The target is the Ig-like domain of rat adhesion G protein-coupled receptor F5.

Target sequence: PSNETKFTVTPEFIFEGDNVTLECESEFVSSNTSWFYGEKRSDIQNSDKFSIHTSIINNISLVTRLTIFNFTQHDAGLYGCNVTLDIFEYGTVRKLDVT

Starting minibinder: DDGDRYIEFTLRDEDDEVALFMKVPYDEGQDLKDRLLDLYEEGKDQLDEVELMDELADILRDYYEEHPDVDYEDFLDQ

The two are predicted to dock like this:
């Protein structure tokens, strides 16, 4: 079985003040990606707290990275990567917390 | 190991309203995701939007029949 979308979080154990990186990979040509957090799935935009960087690998894969600077208990919660393919979308979600 | 990690699947109709929703634990959802993506990629150039919606919905409905404990909402048959 193929895993066409990979979702990873670095570091595995988050301590107060860490920069946390989430990575989401999807098929390039047909997809639109976004990052969200919280129970209400609030869109994440670039800011002093969040950095989103998206690149294309081999004209096939789209890789998007979310970096959360200075992660604290106030940042804990659900984070996810949403991939939209016209009428079909899927979101990979993970709960993040401070160790 | 994947208790707080999951995949949400959403189909939307022509009015951008949710037509079908399913939430699956991450490990179980990876195979389902691959099936849906394979169908989408093969079907997007062969089927119109309604036909593609129906085919994708059938995969999710079949999955629910085999896994009735997943979170699932189907608005197409209501």
């Amino acid at each position: 079985p193929s895993n066409e979308t990979k979702f990873t979080v670095t570091p595995e154990f988050i301590f107060e003040g860490d920069n946390v990186t989430l990575e989401c990979e999807s098929e390039f040509v047909s997809s639109n990606t976004s990052w969200f957090y919280g129970e209400k799935r609030s869109d994440i935009q670039n800011s002093d707290k969040f950095s989103i960087h998206t690149s294309i690998i081999n004209n096939i894969s789209l890789v998007t990275r979310l970096t959360i600077f200075n992660f604290t208990q106030h940042d804990a919660g659900l984070y996810g990567c949403n991939v939209t393919l016209d009428i079909f979308e899927y979101g990979t979600v993970r709960k993040l917390d401070v160790t | 190991d994947d208790g707080d990690r999951y995949i949400e699947f959403t189909l939307r109709d022509e009015d951008d309203e949710v037509a079908l929703f399913m939430k699956v634990p991450y490990d179980e959802g990876q195979d389902l995701k691959d099936r849906l993506l394979d169908l989408y990629e093969e079907g997007k150039d062969q089927l119109d939007e309604v036909e593609l919606m129906d085919e994708l919905a059938d995969i999710l409905r079949d999955y629910y029949e085999e896994h009735p404990d997943v979170d699932y909402e189907d608005f197409l048959d209501q």

Nothing here was measured in a laboratory: the structures and all effects on binding are computed predictions.

## Round 1: Strand 1 and helix 1

What does Tyr6Leu + Glu8Ser + Leu37His do to the starting design, our first incumbent? On the binder's strand 1, Tyr6 hydrogen-bonds to target Arg41 and Glu8 forms a salt bridge with it, while their backbones pair with target Val93 and Gly91. Leu37, on helix 1, rests against target Phe88 and Tyr90.

Predicted binding is far weaker, so the incumbent stays. Both backbone pairings survive, but Leu6 loses the bond to Arg41 and Ser8 offers it only a hydrogen bond. His37 leaves the two aromatic rings for target Phe28, and binder Asp4 loses its backbone bond to target Lys95. Thinner polar and hydrophobic contacts may both contribute.

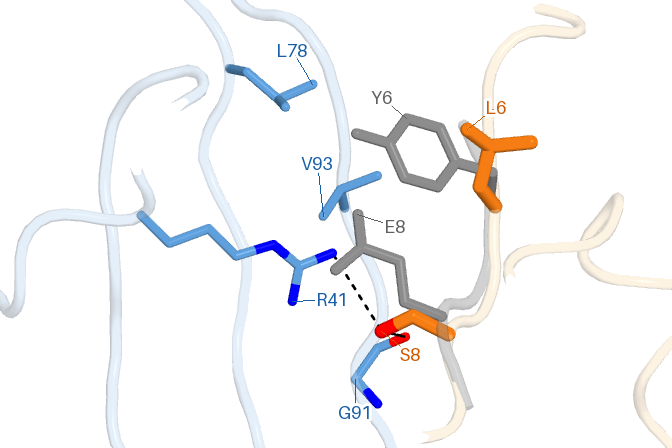
Glu8Ser and Tyr6Leu beside target Arg41, Leu78, Gly91 and Val93, with old side chains gray, new ones orange and target residues blue. These views use one predicted model apiece and draw its polar contacts as dashes; only those that persist from model to model count as bonds in the text.

## Round 2: Position 50

How does Val50Ala fare? Val50 sits on the binder's helix 2 and has no lasting contact with the target.

The swap is predicted to be neutral and is not kept. Ala50 also stays clear of the target, which probably explains why trimming this side chain matters little.

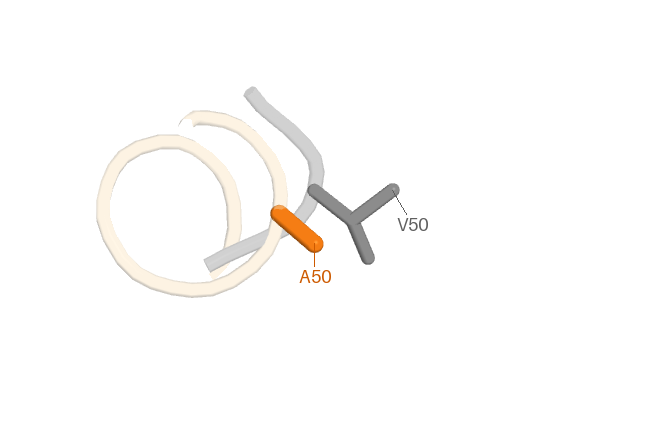
Val50Ala, with no target residue near enough to be drawn.

## Round 3: Positions 6, 9 and 30

What follows from Tyr6Phe + Phe9Lys + Gln30Glu? Binder Tyr6 touches target Arg41 and Val93, its strand neighbor Phe9 lies against target Phe88 and Tyr90, and Gln30 on helix 1 meets target Asn3.

The calculation strongly disfavors this set, and it is dropped. The variant cannot be placed reliably on the target, so its contacts are unknown. Putting charged lysine into an aromatic patch is a plausible cause, although losing the tyrosine hydroxyl or adding an acid could also matter.

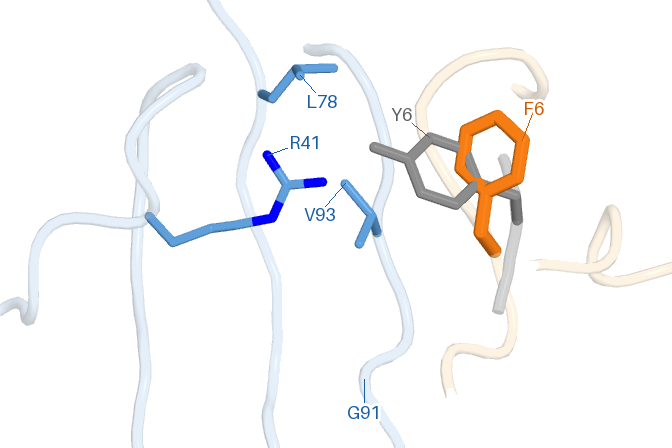
Tyr6Phe, with the variant overlaid on the earlier design's pose, near target Arg41, Leu78, Gly91 and Val93.

## Round 4: Aromatic and branched side chains

What is the effect of Phe9Tyr + Leu52Phe + Leu56Ile? Binder Phe9 contacts target Phe88 and Tyr90. On helix 2, Leu52 leans on target Ile87, and Leu56 only grazes Ile87 and Phe88.

Together they are predicted to diminish binding, leaving the incumbent in place. Tyr9 and Phe52 keep the same partners, Ile56 settles against Phe88, and binder Leu11 shifts from Phe88 to Ile87. These contacts do not clearly explain the loss, though the new shapes may fit less comfortably.

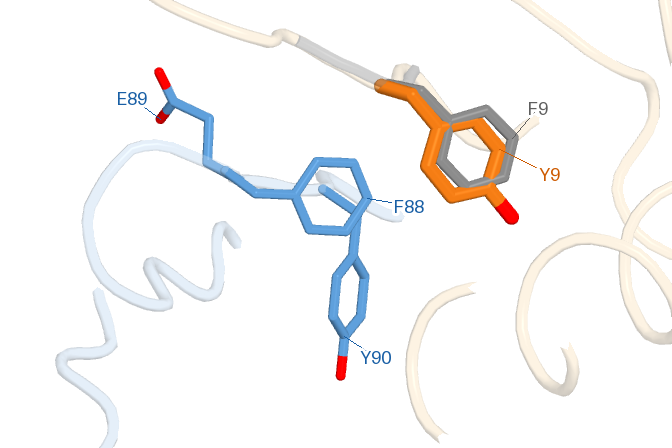
Phe9Tyr beside target Phe88, Glu89 and Tyr90.

## Round 5: Position 34

Does Asp34Asn change anything? Asp34, on the binder's helix 1, just brushes target Asn3.

Predicted binding is essentially unchanged, and the swap is set aside. Asn34 has no persistent partner on the target, suggesting that the charge at this marginal position counts for little.

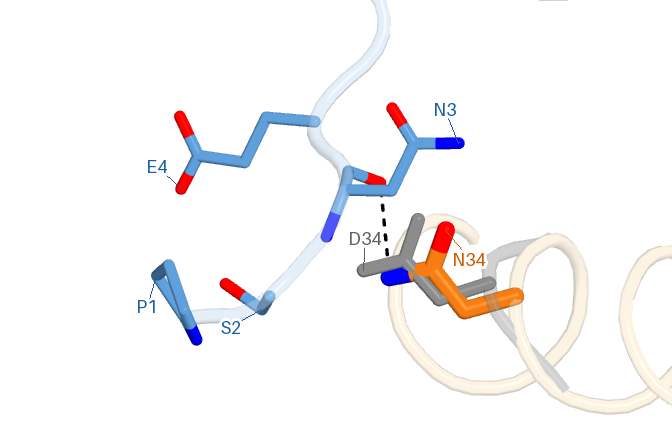
Asp34Asn near target Pro1, Ser2, Asn3 and Glu4.

## Round 6: Position 11

What happens with Leu11Ile? Leu11 extends from the binder's strand 1 onto target Phe88.

The calculation favors neither version, so leucine remains. Ile11 only skims target Ile87 and Phe88, while binder Leu56 gains contact with Phe88. One hydrophobic side chain may be covering for another.

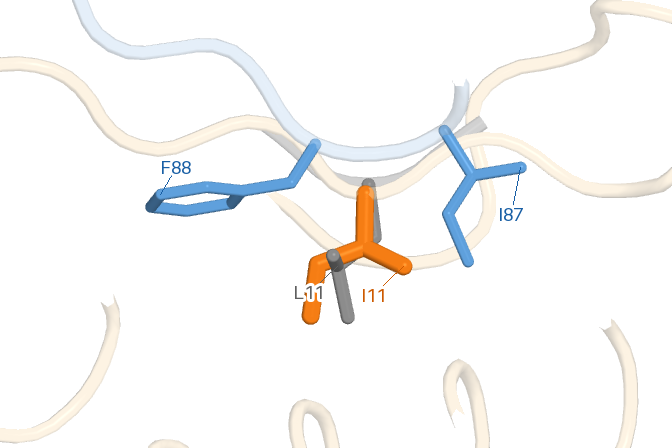
Leu11Ile beside target Ile87 and Phe88.

## Round 7: Positions 4, 12 and 52

How does Asp4Pro + Arg12His + Leu52Arg compare? Binder Asp4, in the loop before strand 1, touches target Lys95 and bonds to its backbone. Arg12, on the strand, pairs with the backbone of target Ile87 and forms a salt bridge with target Glu89. Binder Leu52 rests on Ile87.

The combination is predicted to be deleterious and is discarded. Pro4, which has no amide hydrogen, loses the Lys95 bond. His12 keeps its backbone pairing and touches Ile87, but makes only a hydrogen bond to Glu89. Arg52 trades Ile87 for a salt bridge with target Asp86, which apparently cannot make up for the losses.

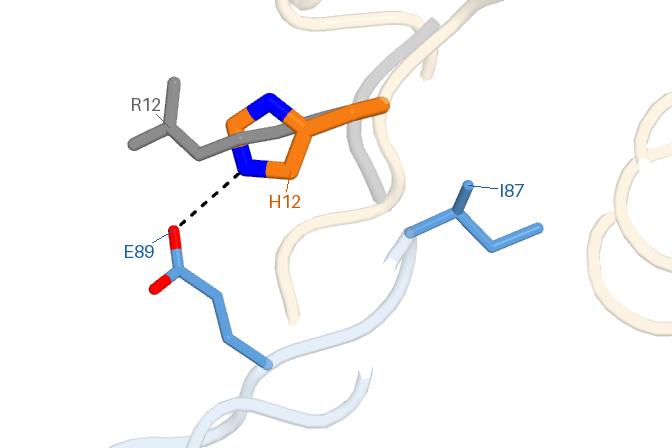
Arg12His beside target Ile87 and Glu89.

## Round 8: Alanine and two rings

What comes of Leu11Ala + Lys33Phe + Tyr40Trp? Binder Leu11 touches target Phe88, while on helix 1, Lys33 lies against target Tyr90 and Tyr40 against target Leu85.

The net effect is predicted to be neutral, and the incumbent holds. Phe33 keeps Tyr90 and adds target Asn3, Glu4 and Thr5, and Trp40 spreads to target Phe28 and Asp86. Binder Tyr26 and Gln30 gain hydrogen bonds to Thr5, but Ala11 lets go of Phe88. Gains and losses may cancel, or none may matter much.

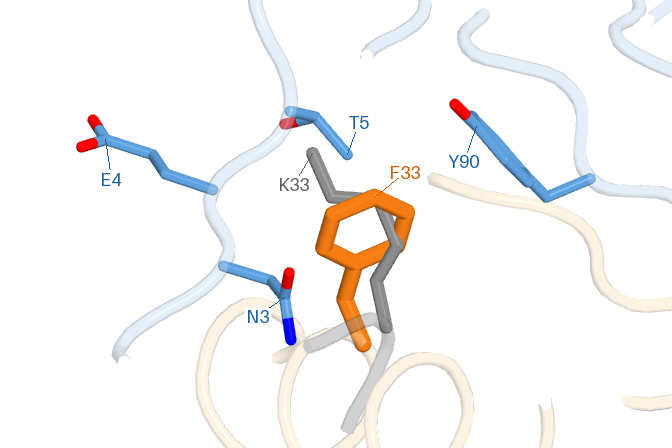
Lys33Phe beside target Asn3, Glu4, Thr5 and Tyr90.

## Round 9: Position 40

What does Tyr40Trp do alone? The binder's tyrosine contacts target Leu85.

Predicted binding is again about level, so Tyr40 stays. Trp40 reaches target Phe28 as well as Leu85, but binder Tyr6 loses its hydrogen bond to target Arg41 and its side-chain contact with target Val93. Either ring seems acceptable here, with no net reward for the larger one.

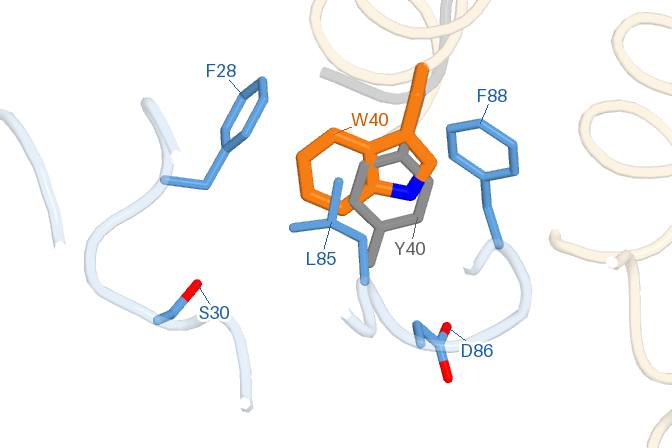
Tyr40Trp among target Phe28, Ser30, Leu85, Asp86 and Phe88.

## Round 10: Positions 4, 36 and 53

Where does Asp4Thr + Leu36Ile + Met53Phe lead? Binder Asp4 contacts target Lys95, Leu36 on helix 1 meets target Phe88, and Met53 on helix 2 meets target Ile87.

Predicted binding is weaker, and the set is not adopted. Thr4 retains only the backbone bond to Lys95. Ile36 and Phe53 keep their partners, but binder Leu52 loses Ile87 as Leu11 and Leu56 move onto it. The stiffer side chains may disturb this hydrophobic cluster, though no single swap can be blamed.

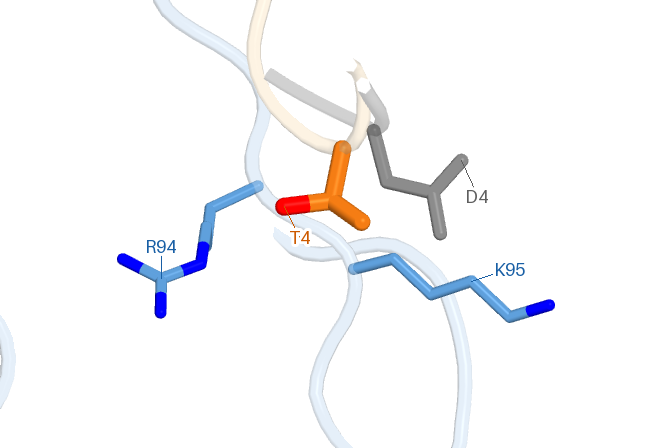
Asp4Thr beside target Arg94 and Lys95.

## Round 11: An amide at position 49

What does Glu49Gln bring? Glu49, on the binder's helix 2, touches target Ile87 and lies close to target Asp86, another negative charge.

The calculation shows no real preference, so the incumbent is retained. Gln49 keeps the Ile87 contact and removes the pairing of like charges. That repulsion therefore seems to cost little.

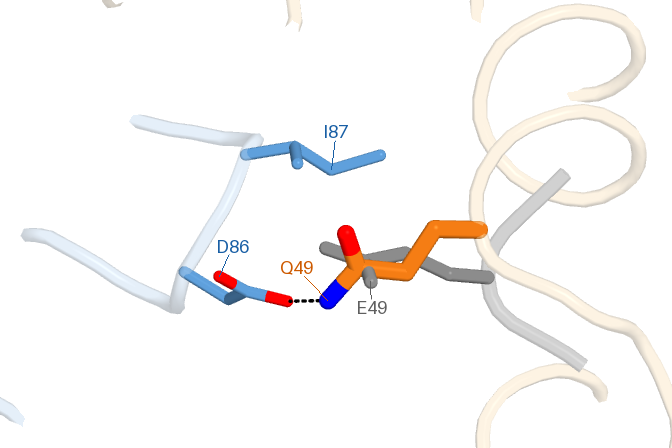
Glu49Gln beside target Asp86 and Ile87.

## Round 12: Three asparagines

How is Asp4Asn + Glu41Asn + Leu56Asn received? Binder Asp4 contacts target Lys95, Glu41 on helix 1 has no regular partner, and Leu56 sits at the fringe of target Ile87 and Phe88.

The trio is disfavored by the calculation and goes no further. Asn4 preserves the Lys95 contacts and binder Asn41 reaches target Phe28, but Asn56 withdraws from the target. A polar group may suit that hydrophobic cluster poorly, and losing the negative charge near Lys95 could also count.

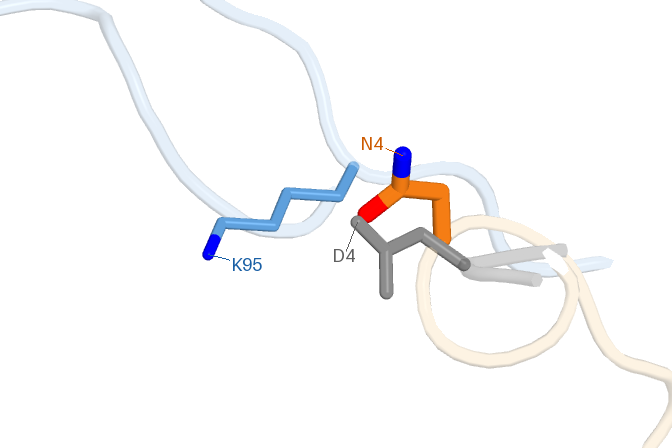
Asp4Asn beside target Lys95.

## Round 13: A ring at position 49

And what about Glu49Tyr? The binder's glutamate again starts against target Ile87, near target Asp86.

This swap is predicted to be neutral, and it is left behind. Tyr49 touches Ile87, as binder Tyr40 and Leu56 now do too, while binder Asp4 loses some contact with target Lys95. As with glutamine, an uncharged replacement appears to be tolerated without helping.

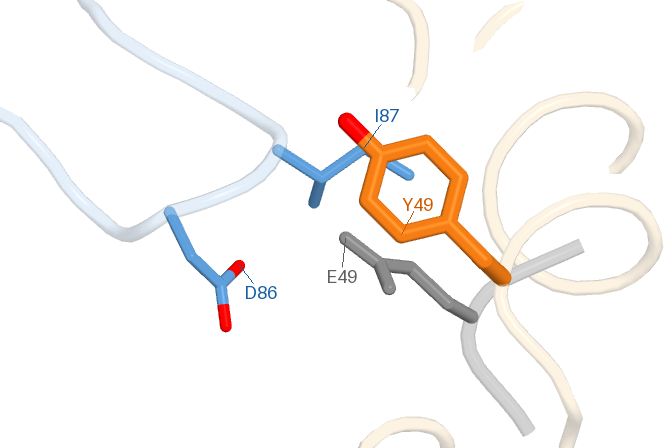
Glu49Tyr beside target Asp86 and Ile87.

## Round 14: Charges along the strand

What results from Asp4Ile + Glu8Lys + Arg12Lys? Binder Asp4 contacts target Lys95, while Glu8 and Arg12 form salt bridges with target Arg41 and Glu89, respectively.

These swaps are predicted to diminish binding sharply, so the starting design remains the incumbent. Ile4 and Lys12 keep their predecessors' contacts, but Lys8 loses the salt bridge, and binder Thr10 no longer rests on Glu89. A positive charge facing Arg41 is a likely culprit, although it is not tested alone.

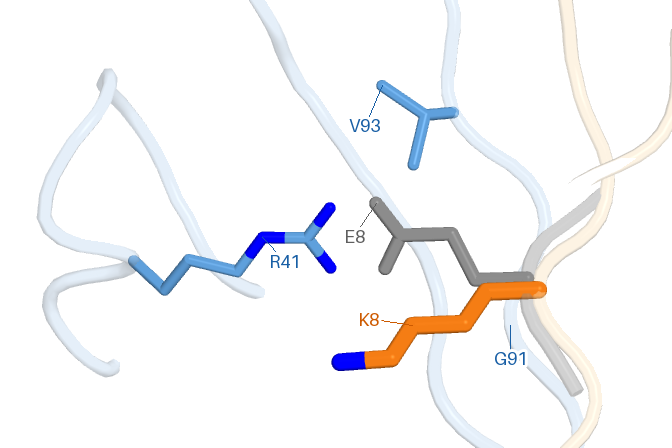
Glu8Lys near target Arg41, Gly91 and Val93.

## Round 15: Position 5

What does Arg5Glu do? Arg5, in the binder's opening loop, lies against target Arg94, bringing two positive charges together.

It is predicted to boost binding, and this variant becomes the incumbent. Glu5 forms a salt bridge with Arg94, touches target Lys95 and hydrogen-bonds to its backbone. Binder Asp4 gives up its own bond to that backbone, and binder Leu56 gains target Phe88. This lone swap earns the credit, most likely by turning repulsion into attraction.

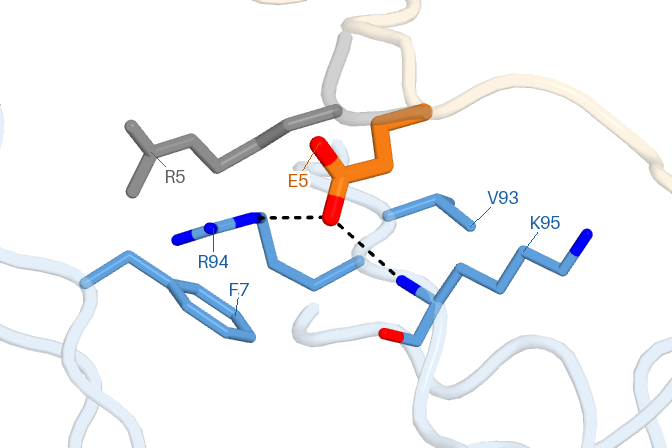
Arg5Glu beside target Phe7, Val93, Arg94 and Lys95.

## Round 16: Position 44

With Glu5 in place, how does Lys44Arg fare? In the incumbent, Lys44 on helix 1 rests against target Phe28.

Predicted binding hardly moves, so lysine stays. Arg44 keeps the same partner, and binder Tyr40 gains a hydrogen bond to target Asp86. Both long, positive side chains can presumably lie along the ring equally well.

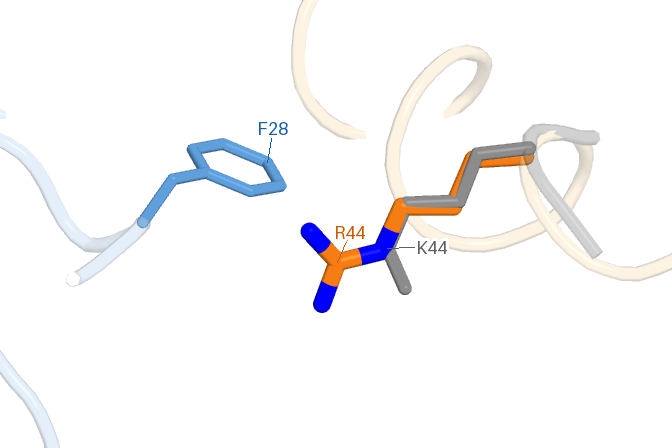
Lys44Arg beside target Phe28.

## Round 17: Three glutamates

What is the outcome of Glu8Thr + Glu41Ala + Glu49Lys? Binder Glu8 forms a salt bridge with target Arg41. In this incumbent, binder Glu41 touches target Phe28 near the negative target Glu27, and binder Glu49 touches target Ile87 near target Asp86.

The set is predicted to be beneficial and becomes the new incumbent. Thr8 gives up the salt bridge but keeps its backbone pairing with target Gly91 and adds another hydrogen bond to that backbone. Ala41 retains Phe28 without the charge conflict, and Lys49 forms a salt bridge with Asp86 while still touching Ile87.

Since uncharged residues at position 49 made no difference earlier, the new attraction may matter more than the relief of repulsion. However, none of these swaps is isolated.

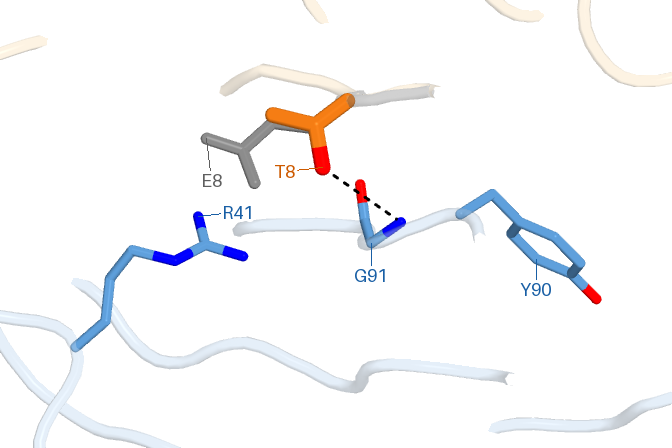
Glu8Thr near target Arg41, Tyr90 and Gly91.

## The resulting design

The best design overall carries Arg5Glu + Glu8Thr + Glu41Ala + Glu49Lys. Its predicted binding is far stronger than the starting design's, and its interface is modelled with confidence.

Final sequence: DDGDEYITFTLRDEDDEVALFMKVPYDEGQDLKDRLLDLYAEGKDQLDKVELMDELADILRDYYEEHPDVDYEDFLDQ

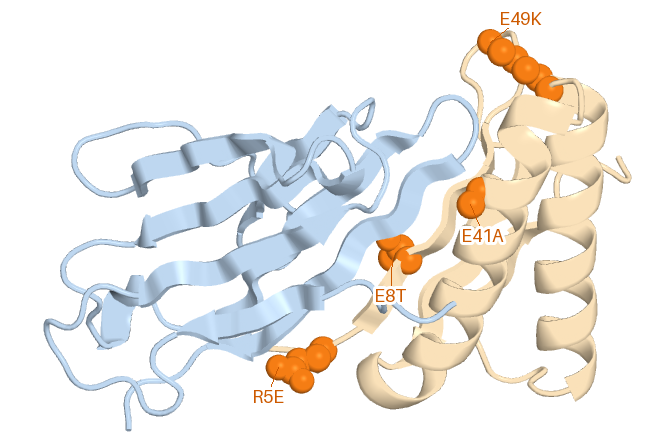
The whole final complex, with the target pale blue, the binder pale orange and side chains that differ from the start shown as orange spheres.

## What this target wants

The predictions favor a binder strand that pairs with the target's, joining the backbones of binder positions 6, 8, 10 and 12 to target Val93, Gly91, Glu89 and Ile87. Hydrophobic side chains cover the adjoining surface: binder Phe9, Leu11, Leu36, Leu37 and Leu56 over target Phe88 and Tyr90, and binder Leu52 and Met53 over target Ile87. An aromatic ring at binder position 40 meets target Leu85 and Phe28.

Around this core, the calculations favor complementary charges. The clearest case is glutamate at binder position 5, facing target Arg94. The best design also sets Lys49 against target Asp86, Arg12 against target Glu89 and uncharged Ala41 on target Phe28. Binder Tyr6 hydrogen-bonds to target Arg41, while threonine at position 8 suggests that the salt bridge there is dispensable.

The predictions argue against a positive charge facing target Arg94 and, less certainly because the swaps came in groups, against lysine at binder position 8 or polar and charged replacements at 9, 37, 52 and 56. Simply enlarging a side chain to touch more of the target brings no predicted gain in these rounds.